Client: The target is a DUF3297 family protein from Variovorax: MNDTTARPELPDHLSIDPRSPHHVAAVFEHDIGIRFNGKDRADVEEYCISEGWIRVPAGKTVDRKGKPLLLKIKGRVEVFYR

The starting antibody Fv is: VH: QVQLVQSGAEVKKPGSSVKVSCKASGGSFRNTIISWVRQAPGQGLEWMGWIYIRRGITNYAQKFQGRVIITADESSNTAYMELNSLKSEDTAVYYCAKLINPEDSDEVYLDSDSTFIWGQGTMVTVSS VL: DIVLTQTPLSLPVSLGDQASISCRSSQSLDNNGVFTYLHWYLQKPGQSPKLLIYKVSDRESGVPDRFSGSGSGTDFTLKISRVEAEDLGVYFCSQFNEALRFTFGAGTKLELK

In silico complex, binder last:
Amino acid sequence: MNDTTARPELPDHLSIDPRSPHHVAAVFEHDIGIRFNGKDRADVEEYCISEGWIRVPAGKTVDRKGKPLLLKIKGRVEVFYR
Amino acid sequence: QVQLVQSGAEVKKPGSSVKVSCKASGGSFRNTIISWVRQAPGQGLEWMGWIYIRRGITNYAQKFQGRVIITADESSNTAYMELNSLKSEDTAVYYCAKLINPEDSDEVYLDSDSTFIWGQGTMVTVSS
Amino acid sequence: DIVLTQTPLSLPVSLGDQASISCRSSQSLDNNGVFTYLHWYLQKPGQSPKLLIYKVSDRESGVPDRFSGSGSGTDFTLKISRVEAEDLGVYFCSQFNEALRFTFGAGTKLELK
């Protein structure tokens, strides 16, 4: 029987937003790395590998509820556990 | 085709305010960025700030923080830039510029072809 | 904020000359794996700035092929292979980034000797 602490496979589409249908809580028990067009990024809030995009904050600008403006940026996405 | 048409030239006294309008046609208005840039006579271009219209989020250049107010009215597809406490140094042509995004996107989007299109400019003269 | 430094600020030419204008940024414009939104504008006397080159090297529609852009990282160049009278004016480089903040070079005036 496999250990339940084994790291799950990182999905094709992942969001940090718990209300997203693409939120997978188990993966966030681990440290996730993301490269975008070969560059490490620490600010990615959502990615999709097969469609080739990330969502990131547009600088530090937030609305009245503290929610950032998110940019969707097309490119090559690679994900891994650290 | 996306077009931006700005309000006409204005002459203002020092200490007053000006509000320049920028009406967009073609393309999405709600889900985009309108940016404002000015150019004093014989000078270079200065970025002033932008608004994300859907949520009313603004970002201002430090030089203009506290004097500039950027707003938008979705019902008329019009963005506004208001500059307060005018000085003679504020004499300039004021331009609006719109980020070109896909029409069917409900988010701000950057890709290989992202650019801004510009309005025709509005001359604001500040003199006694 | 990213500073763009244009050189020269004034470029006197004769018609038919080659011209070269430099734009140097204070930091790399790789934009964390995003496209380099380094653009060139031409402002003819009495007119608004018009987009000439976008994304370093791509010509806007209707721009003649005597205009070419190149560069990467911090160093970017606009070249005109044979200057014509309609090319006279002020050339600006610009960039915007993921915070959608613009910066501009001070401009280069292309003028007759």
């Amino acid at each position: 029987m496999n250990d339940t602490t084994a790291r799950p496979e990182l999905p094709d589409h992942l969001s940090i937003d718990p209300r997203s249908p693409h939120h997978v809580a188990a993966v966030f028990e681990h440290d996730i790395g993301i490269r975008f067009n070969g560059k490490d990024r620490a600010d990615v809030e959502e990615y999709c590998i097969s469609e080739g995009w990330i969502r990131v904050p547009a600088g530090k600008t937030v609305d009245r509820k503290g929610k950032p403006l998110l940019l969707k940026i097309k490119g090559r996405v690679e994900v891994f556990y650290r | 085709q996306v077009q931006l048409v700005q309000s006409g030239a204005e002459v203002k006294k020092p200490g007053s305010s000006v509000k320049v309008s920028c009406k967009a046609s073609g393309g999405s208005f709600r889900n985009t960025i309108i940016s404002w840039v000015r150019q004093a006579p014989g000078q270079g271009l200065e970025w002033m700030g932008w608004i994300y219209i859907r949520r009313g989020i603004t970002n201002y250049a430090q030089k203009f923080q506290g004097r500039v107010i950027i707003t938008a009215d979705e019902s008329s597809n019009t963005a506004y830039m208001e500059l307060n406490s005018l000085k003679s140094e504020d004499t300039a042509v004021y331009y609006c510029a719109k980020l070109i995004n896909p029409e069917d996107s409900d988010e701000v989007y950057l890709d290989s072809d992202s650019t801004f299109i510009w309005g025709q400019g509005t001359m604001v003269t500040v003199s006694s | 904020d990213i500073v763009l430094t244009q050189t020269p600020l004034s470029l006197p030419v004769s018609l038919g000359d080659q011209a070269s204008i430099s734009c140097r940024s204070s930091q790399s414009l790789d934009n964390n794996g995003v496209f380099t939104y380094l653009h060139w504008y031409l402002q003819k006397p009495g007119q608004s700035p018009k987009l000439l080159i976008y994304k370093v090297s791509d010509r806007e529609s209707g721009v003649p092929d005597r205009f070419s852009g190149s560069g990467s990282g911090t160093d970017f160049t606009l070249k005109i292979s044979r200057v014509e009278a309609e090319d006279l004016g002020v050339y600006f480089c610009s960039q915007f980034n993921e915070a959608l903040r613009f910066t501009f070079g001070a401009g280069t005036k292309l003028e007759l000797k």

Consultant: The structures and binding effects here are all computed, and experiments would be needed to confirm them.

Client: Numbering each chain sequentially, the first step is LC G33L, in CDR-L1. How does it fare?

Consultant: It ranks worse, so the starting design stays. The backbone of LC G33 makes a hydrogen bond to target N37, whereas leucine loses that bond and only grazes target R41. LC E98 also loses its salt bridge to R41 and its contact with target I73. New contacts form with target F36 and A58, but apparently do not compensate. The loop may need glycine's small size or flexibility here.

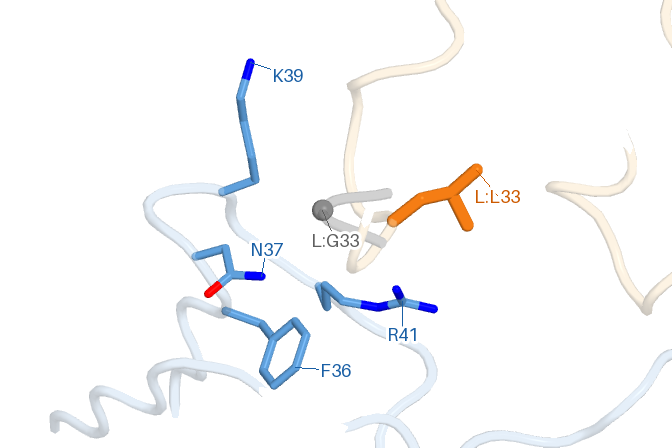
LC G33L near target F36, N37, K39 and R41, with the old side chain gray, the new one orange and the target's residues blue. Here and below, any dashes link polar atoms that lie close in one sampled model; the description keeps to bonds found in a majority of the models.

Client: What about its neighbor, with LC N32S?

Consultant: The ranking hardly moves, and the mutation is not kept. Asparagine rests against target R41 and hydrogen-bonds to it through the binder's backbone. Serine gives up the packing but retains the bond, which suggests that the asparagine side chain contributes little.

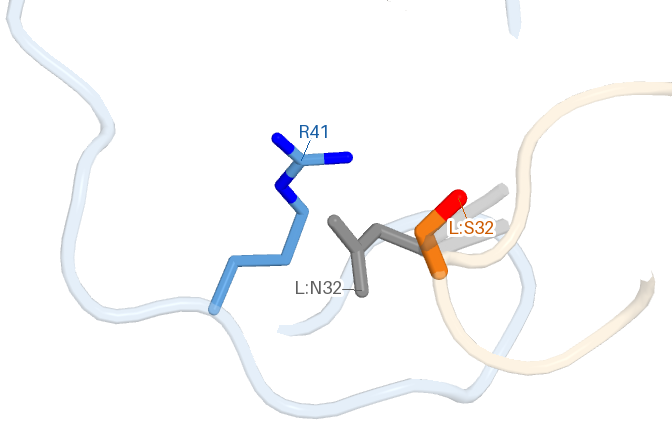
LC N32S beside target R41.

Client: What does HC Y109I+D111T do in CDR-H3?

Consultant: The pair is predicted to be advantageous, and it becomes the best design so far. Isoleucine lies against target K72 and K74, as tyrosine did. HC D111 had no stable contact with the target, while threonine settles against K74. Lysine has a long hydrocarbon stem beneath its charge, which may suit these compact side chains. Since the mutations arrive together, neither can take the credit alone.

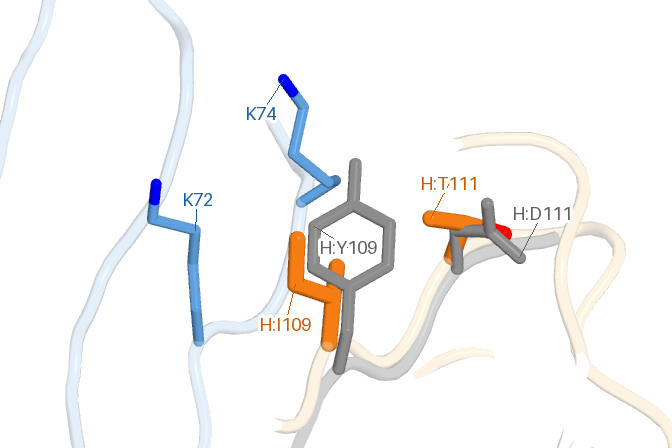
HC Y109I+D111T with target K72 and K74.

Client: And HC F29I, in CDR-H1?

Consultant: This ranks better and is carried forward with the previous pair. Neither phenylalanine nor isoleucine makes lasting contact with the target, so the contacts do not explain the gain. An indirect effect on how the loop sits is one possibility.

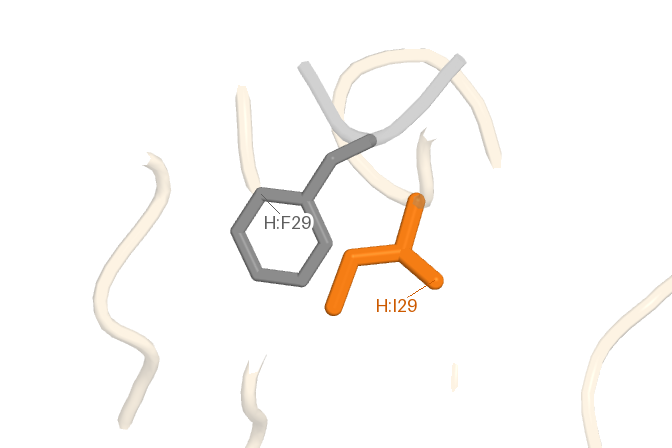
HC F29I, with no target residue close enough to draw.

Client: How does LC G33D compare with the best design so far?

Consultant: It is expected to be a weaker binder, so glycine stays. Aspartate only brushes target K39, and the backbone hydrogen bond to target N37 disappears. LC E98 again loses its salt bridge to target R41, and HC W50 shifts from target T61 to A58. A hydrophobic and an acidic replacement cause similar losses, which hints that the difficulty is accommodating a side chain here at all.

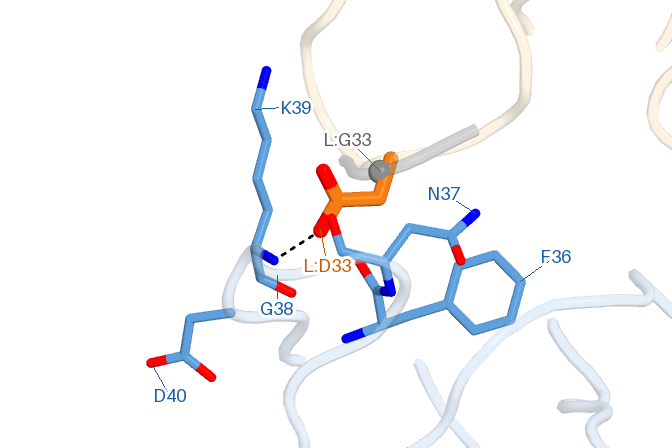
LC G33D near target F36, N37, G38, K39 and D40.

Client: What happens with HC I53P, in CDR-H2?

Consultant: It is predicted to be tolerated, with no clear gain, and is left out. Neither residue holds a contact with the target. Proline restricts the backbone, but this loop seems able to accept that.

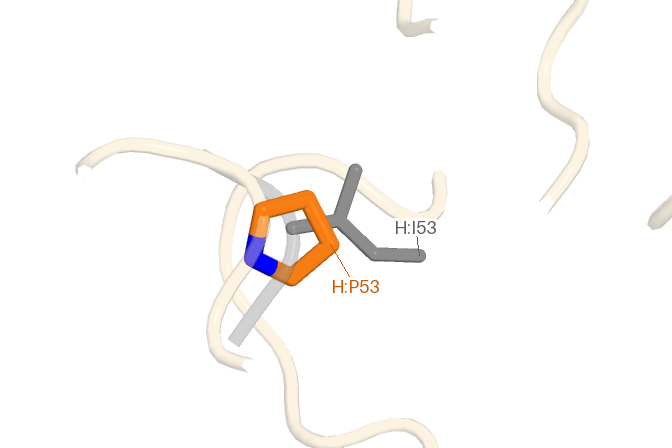
HC I53P, with no target residue within drawing range.

Client: What is the effect of HC E107K, in CDR-H3?

Consultant: The mutation is predicted to be damaging and is dropped. Glutamate forms salt bridges with target R55 and K72. Lysine still lies against both, but the bridges are gone and its positive charge sits close to that of target R55. Exchanging attraction for repulsion is the likely cost.

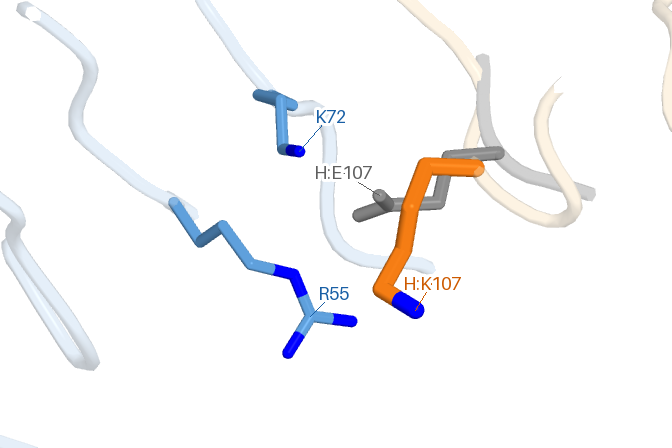
HC E107K with target R55 and K72.

Client: Further along that loop, what about HC L110Y?

Consultant: It ranks far worse, so leucine remains. HC L110 nestles against target L71 and I73 while its backbone hydrogen-bonds to the backbones of target K72 and K74, much as neighboring strands pair. Tyrosine keeps the hydrophobic contacts but loses those bonds. HC I109 also leaves K74, and HC N59 loses its hydrogen bond to target T61. The larger ring plausibly pushes the loop out of position along the target strand.

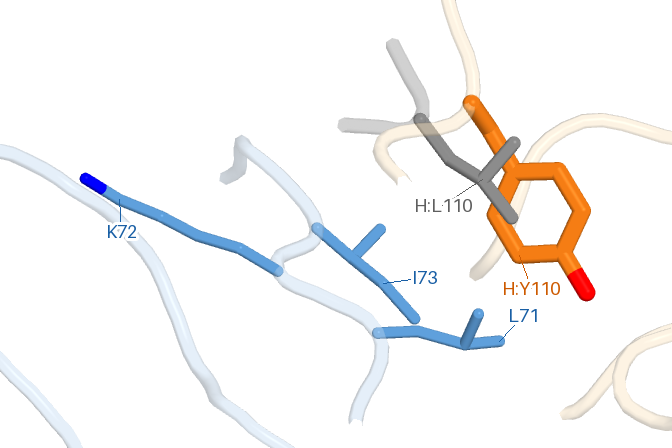
HC L110Y against target L71, K72 and I73.

Client: How does HC N59T+E103W come out?

Consultant: A much weaker binder is expected, and neither mutation is kept. In CDR-H2, threonine preserves the hydrogen bond that asparagine makes to target T61. In CDR-H3, HC E103 has a salt bridge with target K74, which tryptophan replaces with packing alone. HC R55 also loses its hydrogen bond to the backbone of target P68. The missing salt bridge is a reasonable suspect, but this step cannot separate the two mutations.

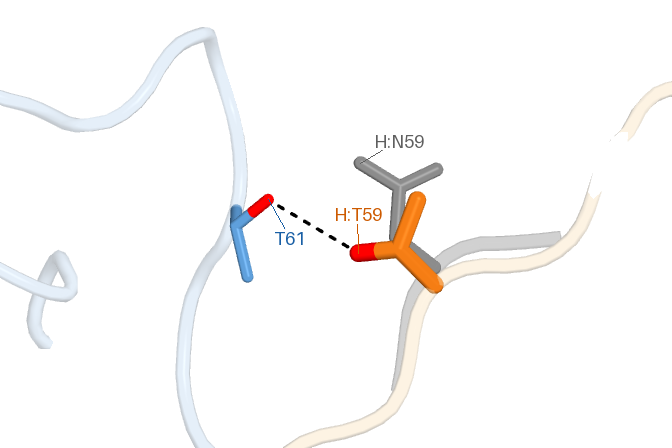
HC N59T beside target T61.

Client: What does LC V34K do in CDR-L1?

Consultant: It ranks better and joins the best design so far. Valine sits against target I73, whereas lysine leaves that residue and makes only glancing contact with target R41. The neighboring LC F35 now meets I73 instead. The gain may therefore come from a rearrangement that brings an aromatic ring onto this hydrophobic spot, more than from any contact of the lysine itself.

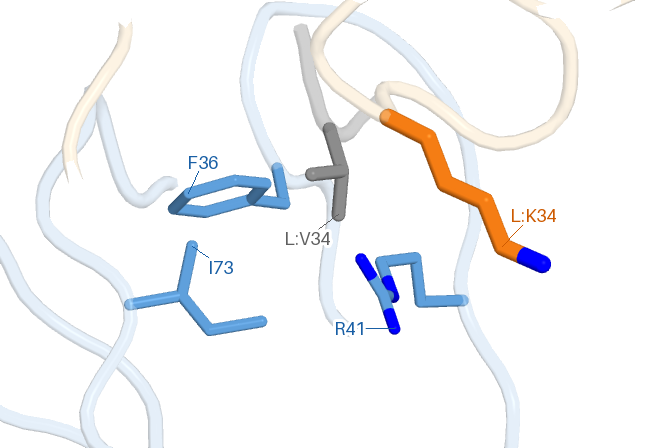
LC V34K near target F36, R41 and I73.

Client: And LC F102M, in CDR-L3?

Consultant: This is predicted to be severely damaging, so phenylalanine stays. Neither side chain has a persistent target contact, yet the interface shifts. HC W50 and N59 lose their contacts with target T61, and HC T111 leaves target K74. New contacts appear with target A58, T61 and L69, apparently without making up the loss. This part of an antibody usually lies between the two chains, so the ring may support the binding loops from behind.

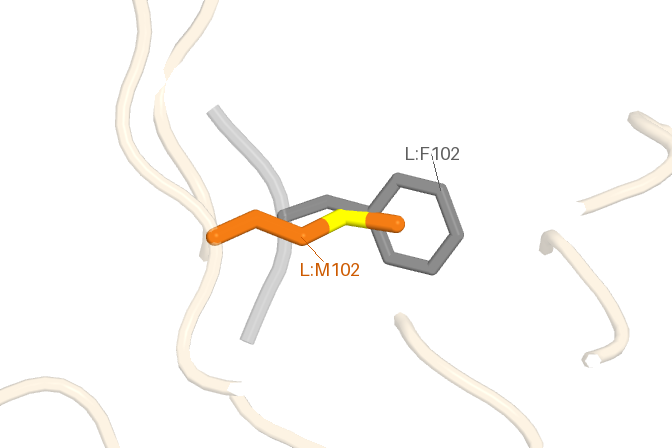
LC F102M, with no target residue near enough to show.

Client: What about HC R55Y, in CDR-H2?

Consultant: It ranks about level, and arginine is retained. HC R55 makes a salt bridge with target D63 and hydrogen bonds to the backbones of target K67 and P68. Tyrosine trades these for a backbone hydrogen bond to target R64. Elsewhere, HC Y52 and LC L100 gain contact with target L71, while several contacts go, including the bridge from HC E103 to target K74. The gains may offset the losses, so the arginine's network appears replaceable.

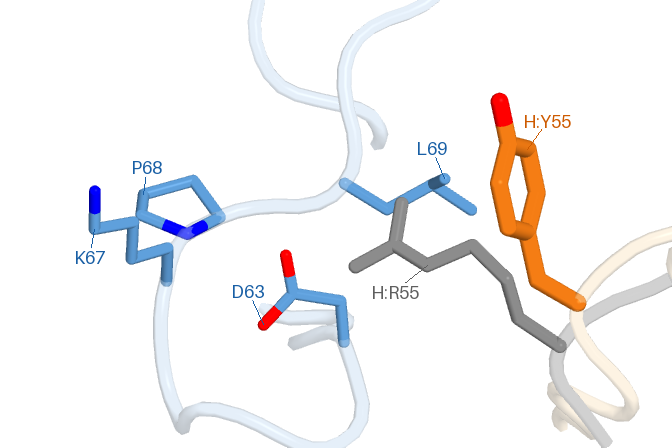
HC R55Y near target D63, K67, P68 and L69.

Client: Does HC F116Y, in CDR-H3, make a difference?

Consultant: The prediction is essentially unchanged, and the mutation is not adopted. Neither ring engages the target in a stable way, and there seems to be room for the added hydroxyl.

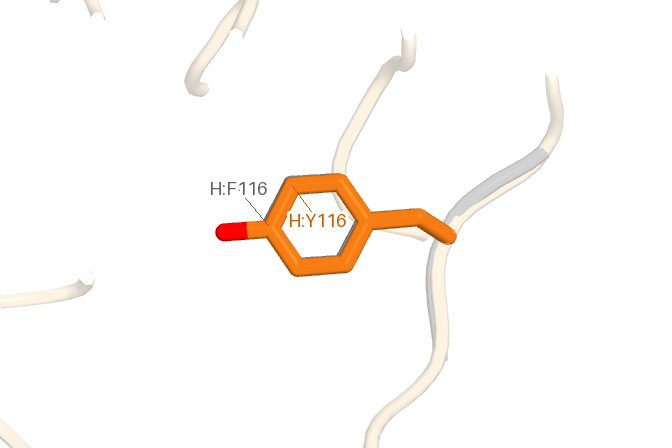
HC F116Y, with no target residue close enough to appear.

Client: How does HC L110I fare?

Consultant: It ranks far worse and is discarded. Isoleucine keeps the contacts with target L71 and I73 and the backbone hydrogen bonds to target K72 and K74, so the contacts do not account for the drop. It does branch closer to the backbone than leucine, which could spoil a close fit. Together with the tyrosine result, this suggests that the position depends on leucine's particular shape.

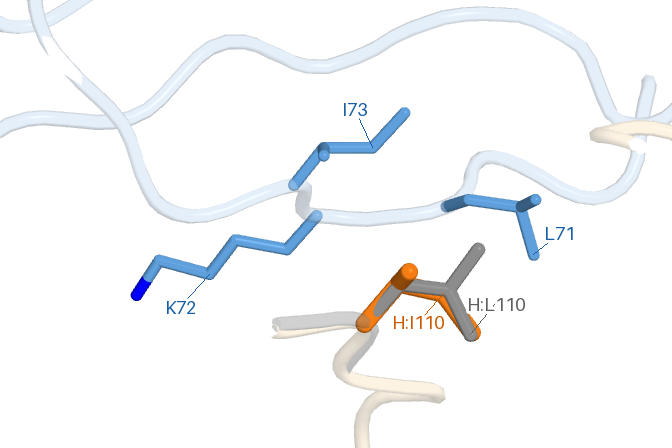
HC L110I against target L71, K72 and I73.

Client: What happens with LC N32Y?

Consultant: It is predicted to be tolerated without being an improvement, so asparagine stays. In the best design so far, LC N32 only skims target K39, D40 and R41. Tyrosine does the same and adds a faint contact with target F36. With serine also neutral earlier, this looks like a permissive position at the edge of the interface.

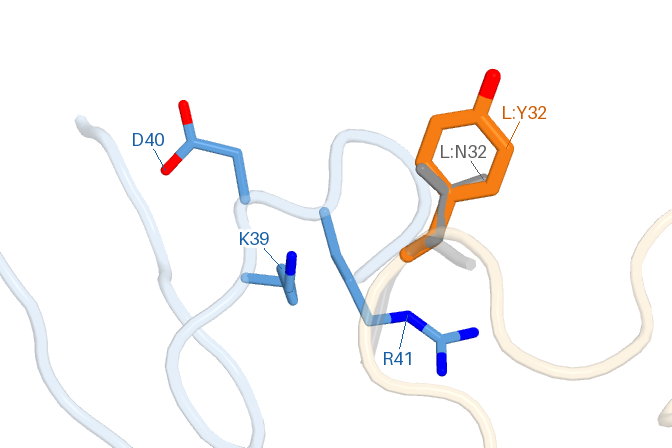
LC N32Y near target K39, D40 and R41.

Client: And HC T111W, in CDR-H3?

Consultant: The design is expected to be a far weaker binder, and threonine is kept. Both side chains lie against target K74, so the contacts offer no clear explanation. Tryptophan may simply be too bulky next to the stretch where the loop pairs with the target strand.

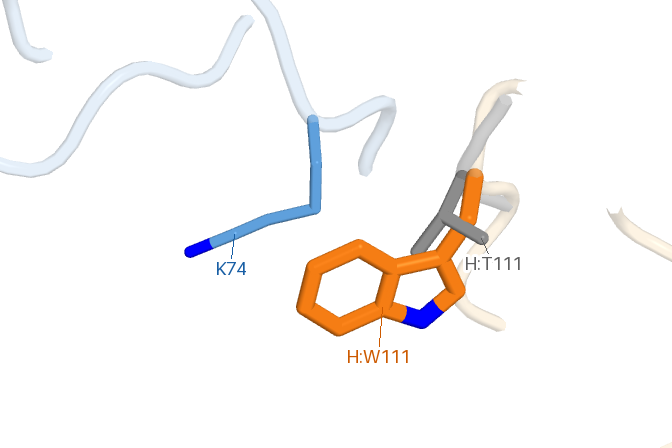
HC T111W beside target K74.

Client: What about HC R55H+LC G33H?

Consultant: Together they are predicted to be strongly damaging, and both are rejected. HC H55 makes only slight contact with target D63, losing arginine's salt bridge and its hydrogen bonds to the backbones of target K67 and P68. LC H33 rests against target D40 and hydrogen-bonds to its backbone, but the bond to target N37 is lost. The earlier setbacks at LC G33 make that mutation a suspect, though either or both could be responsible.

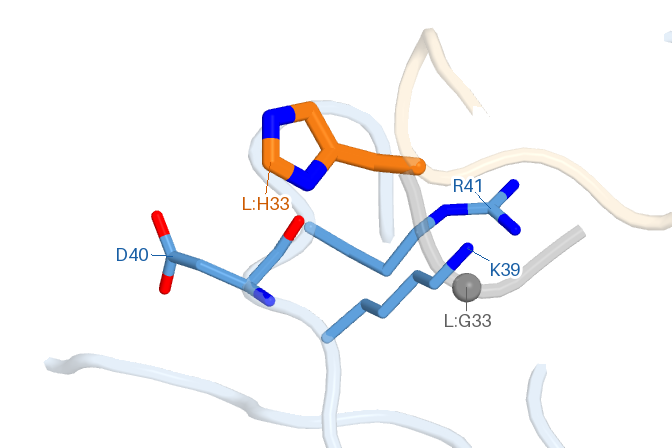
LC G33H near target K39, D40 and R41, with the old binder laid onto the new pose.

Client: How does HC N59Q compare?

Consultant: It ranks about the same and is not taken forward. Asparagine hydrogen-bonds to target T61, while the longer glutamine only just touches it. That bond alone therefore seems to matter little.

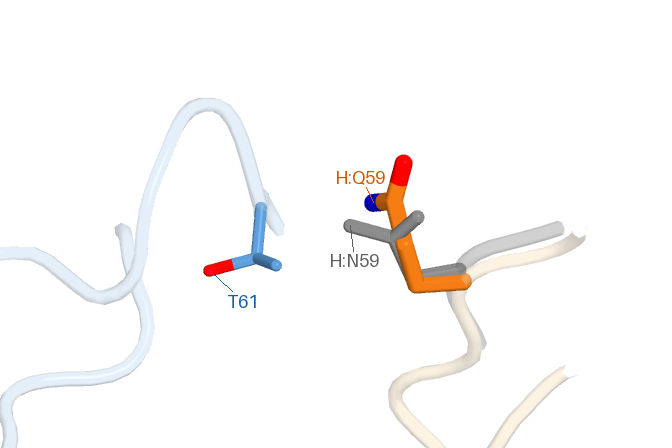
HC N59Q beside target T61.

Client: Which design is best overall?

Consultant: The one carrying HC F29I+Y109I+D111T and LC V34K. It ranks far better than the start, and its interface is predicted with confidence. Its sequence is: VH: QVQLVQSGAEVKKPGSSVKVSCKASGGSIRNTIISWVRQAPGQGLEWMGWIYIRRGITNYAQKFQGRVIITADESSNTAYMELNSLKSEDTAVYYCAKLINPEDSDEVILTSDSTFIWGQGTMVTVSS VL: DIVLTQTPLSLPVSLGDQASISCRSSQSLDNNGKFTYLHWYLQKPGQSPKLLIYKVSDRESGVPDRFSGSGSGTDFTLKISRVEAEDLGVYFCSQFNEALRFTFGAGTKLELK

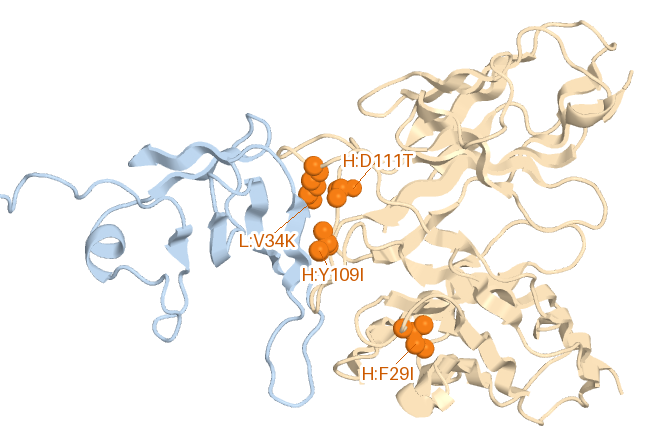
The whole final complex, with the target pale blue, the binder pale orange and the side chains that differ from the start shown as orange spheres.

Client: So what does this target want from a binder?

Consultant: The predictions favor a CDR-H3 that runs along the target strand from L71 to K74, with backbone hydrogen bonds from HC V108 and L110. Leucine is preferred at HC 110, against target L71 and I73, with compact isoleucine and threonine on either side, favored as a pair. Acidic side chains suit the surrounding positive charges: HC E107 meets target R55 and K72, and HC E103 meets K74, although only E107 is changed on its own.

On the light chain, the predictions favor glycine at LC 33, bonded to target N37, and lysine at LC 34, with LC F35 lying against target F36, N37, I73 and K74. LC E98 bridges to target R41. In CDR-H2, HC W50, Y52 and I57 provide hydrophobic cover around target T61 and L69, though they are never varied. Away from the target, HC I29 and LC F102 are preferred, presumably for indirect reasons.

There is some latitude at LC 32 and HC 53 and 116, and for tyrosine at HC 55 or glutamine at HC 59. The changes to avoid, as modelled, are a side chain at LC 33, a positive charge at HC 107, tyrosine or even isoleucine at HC 110, tryptophan at HC 111 and methionine at LC 102.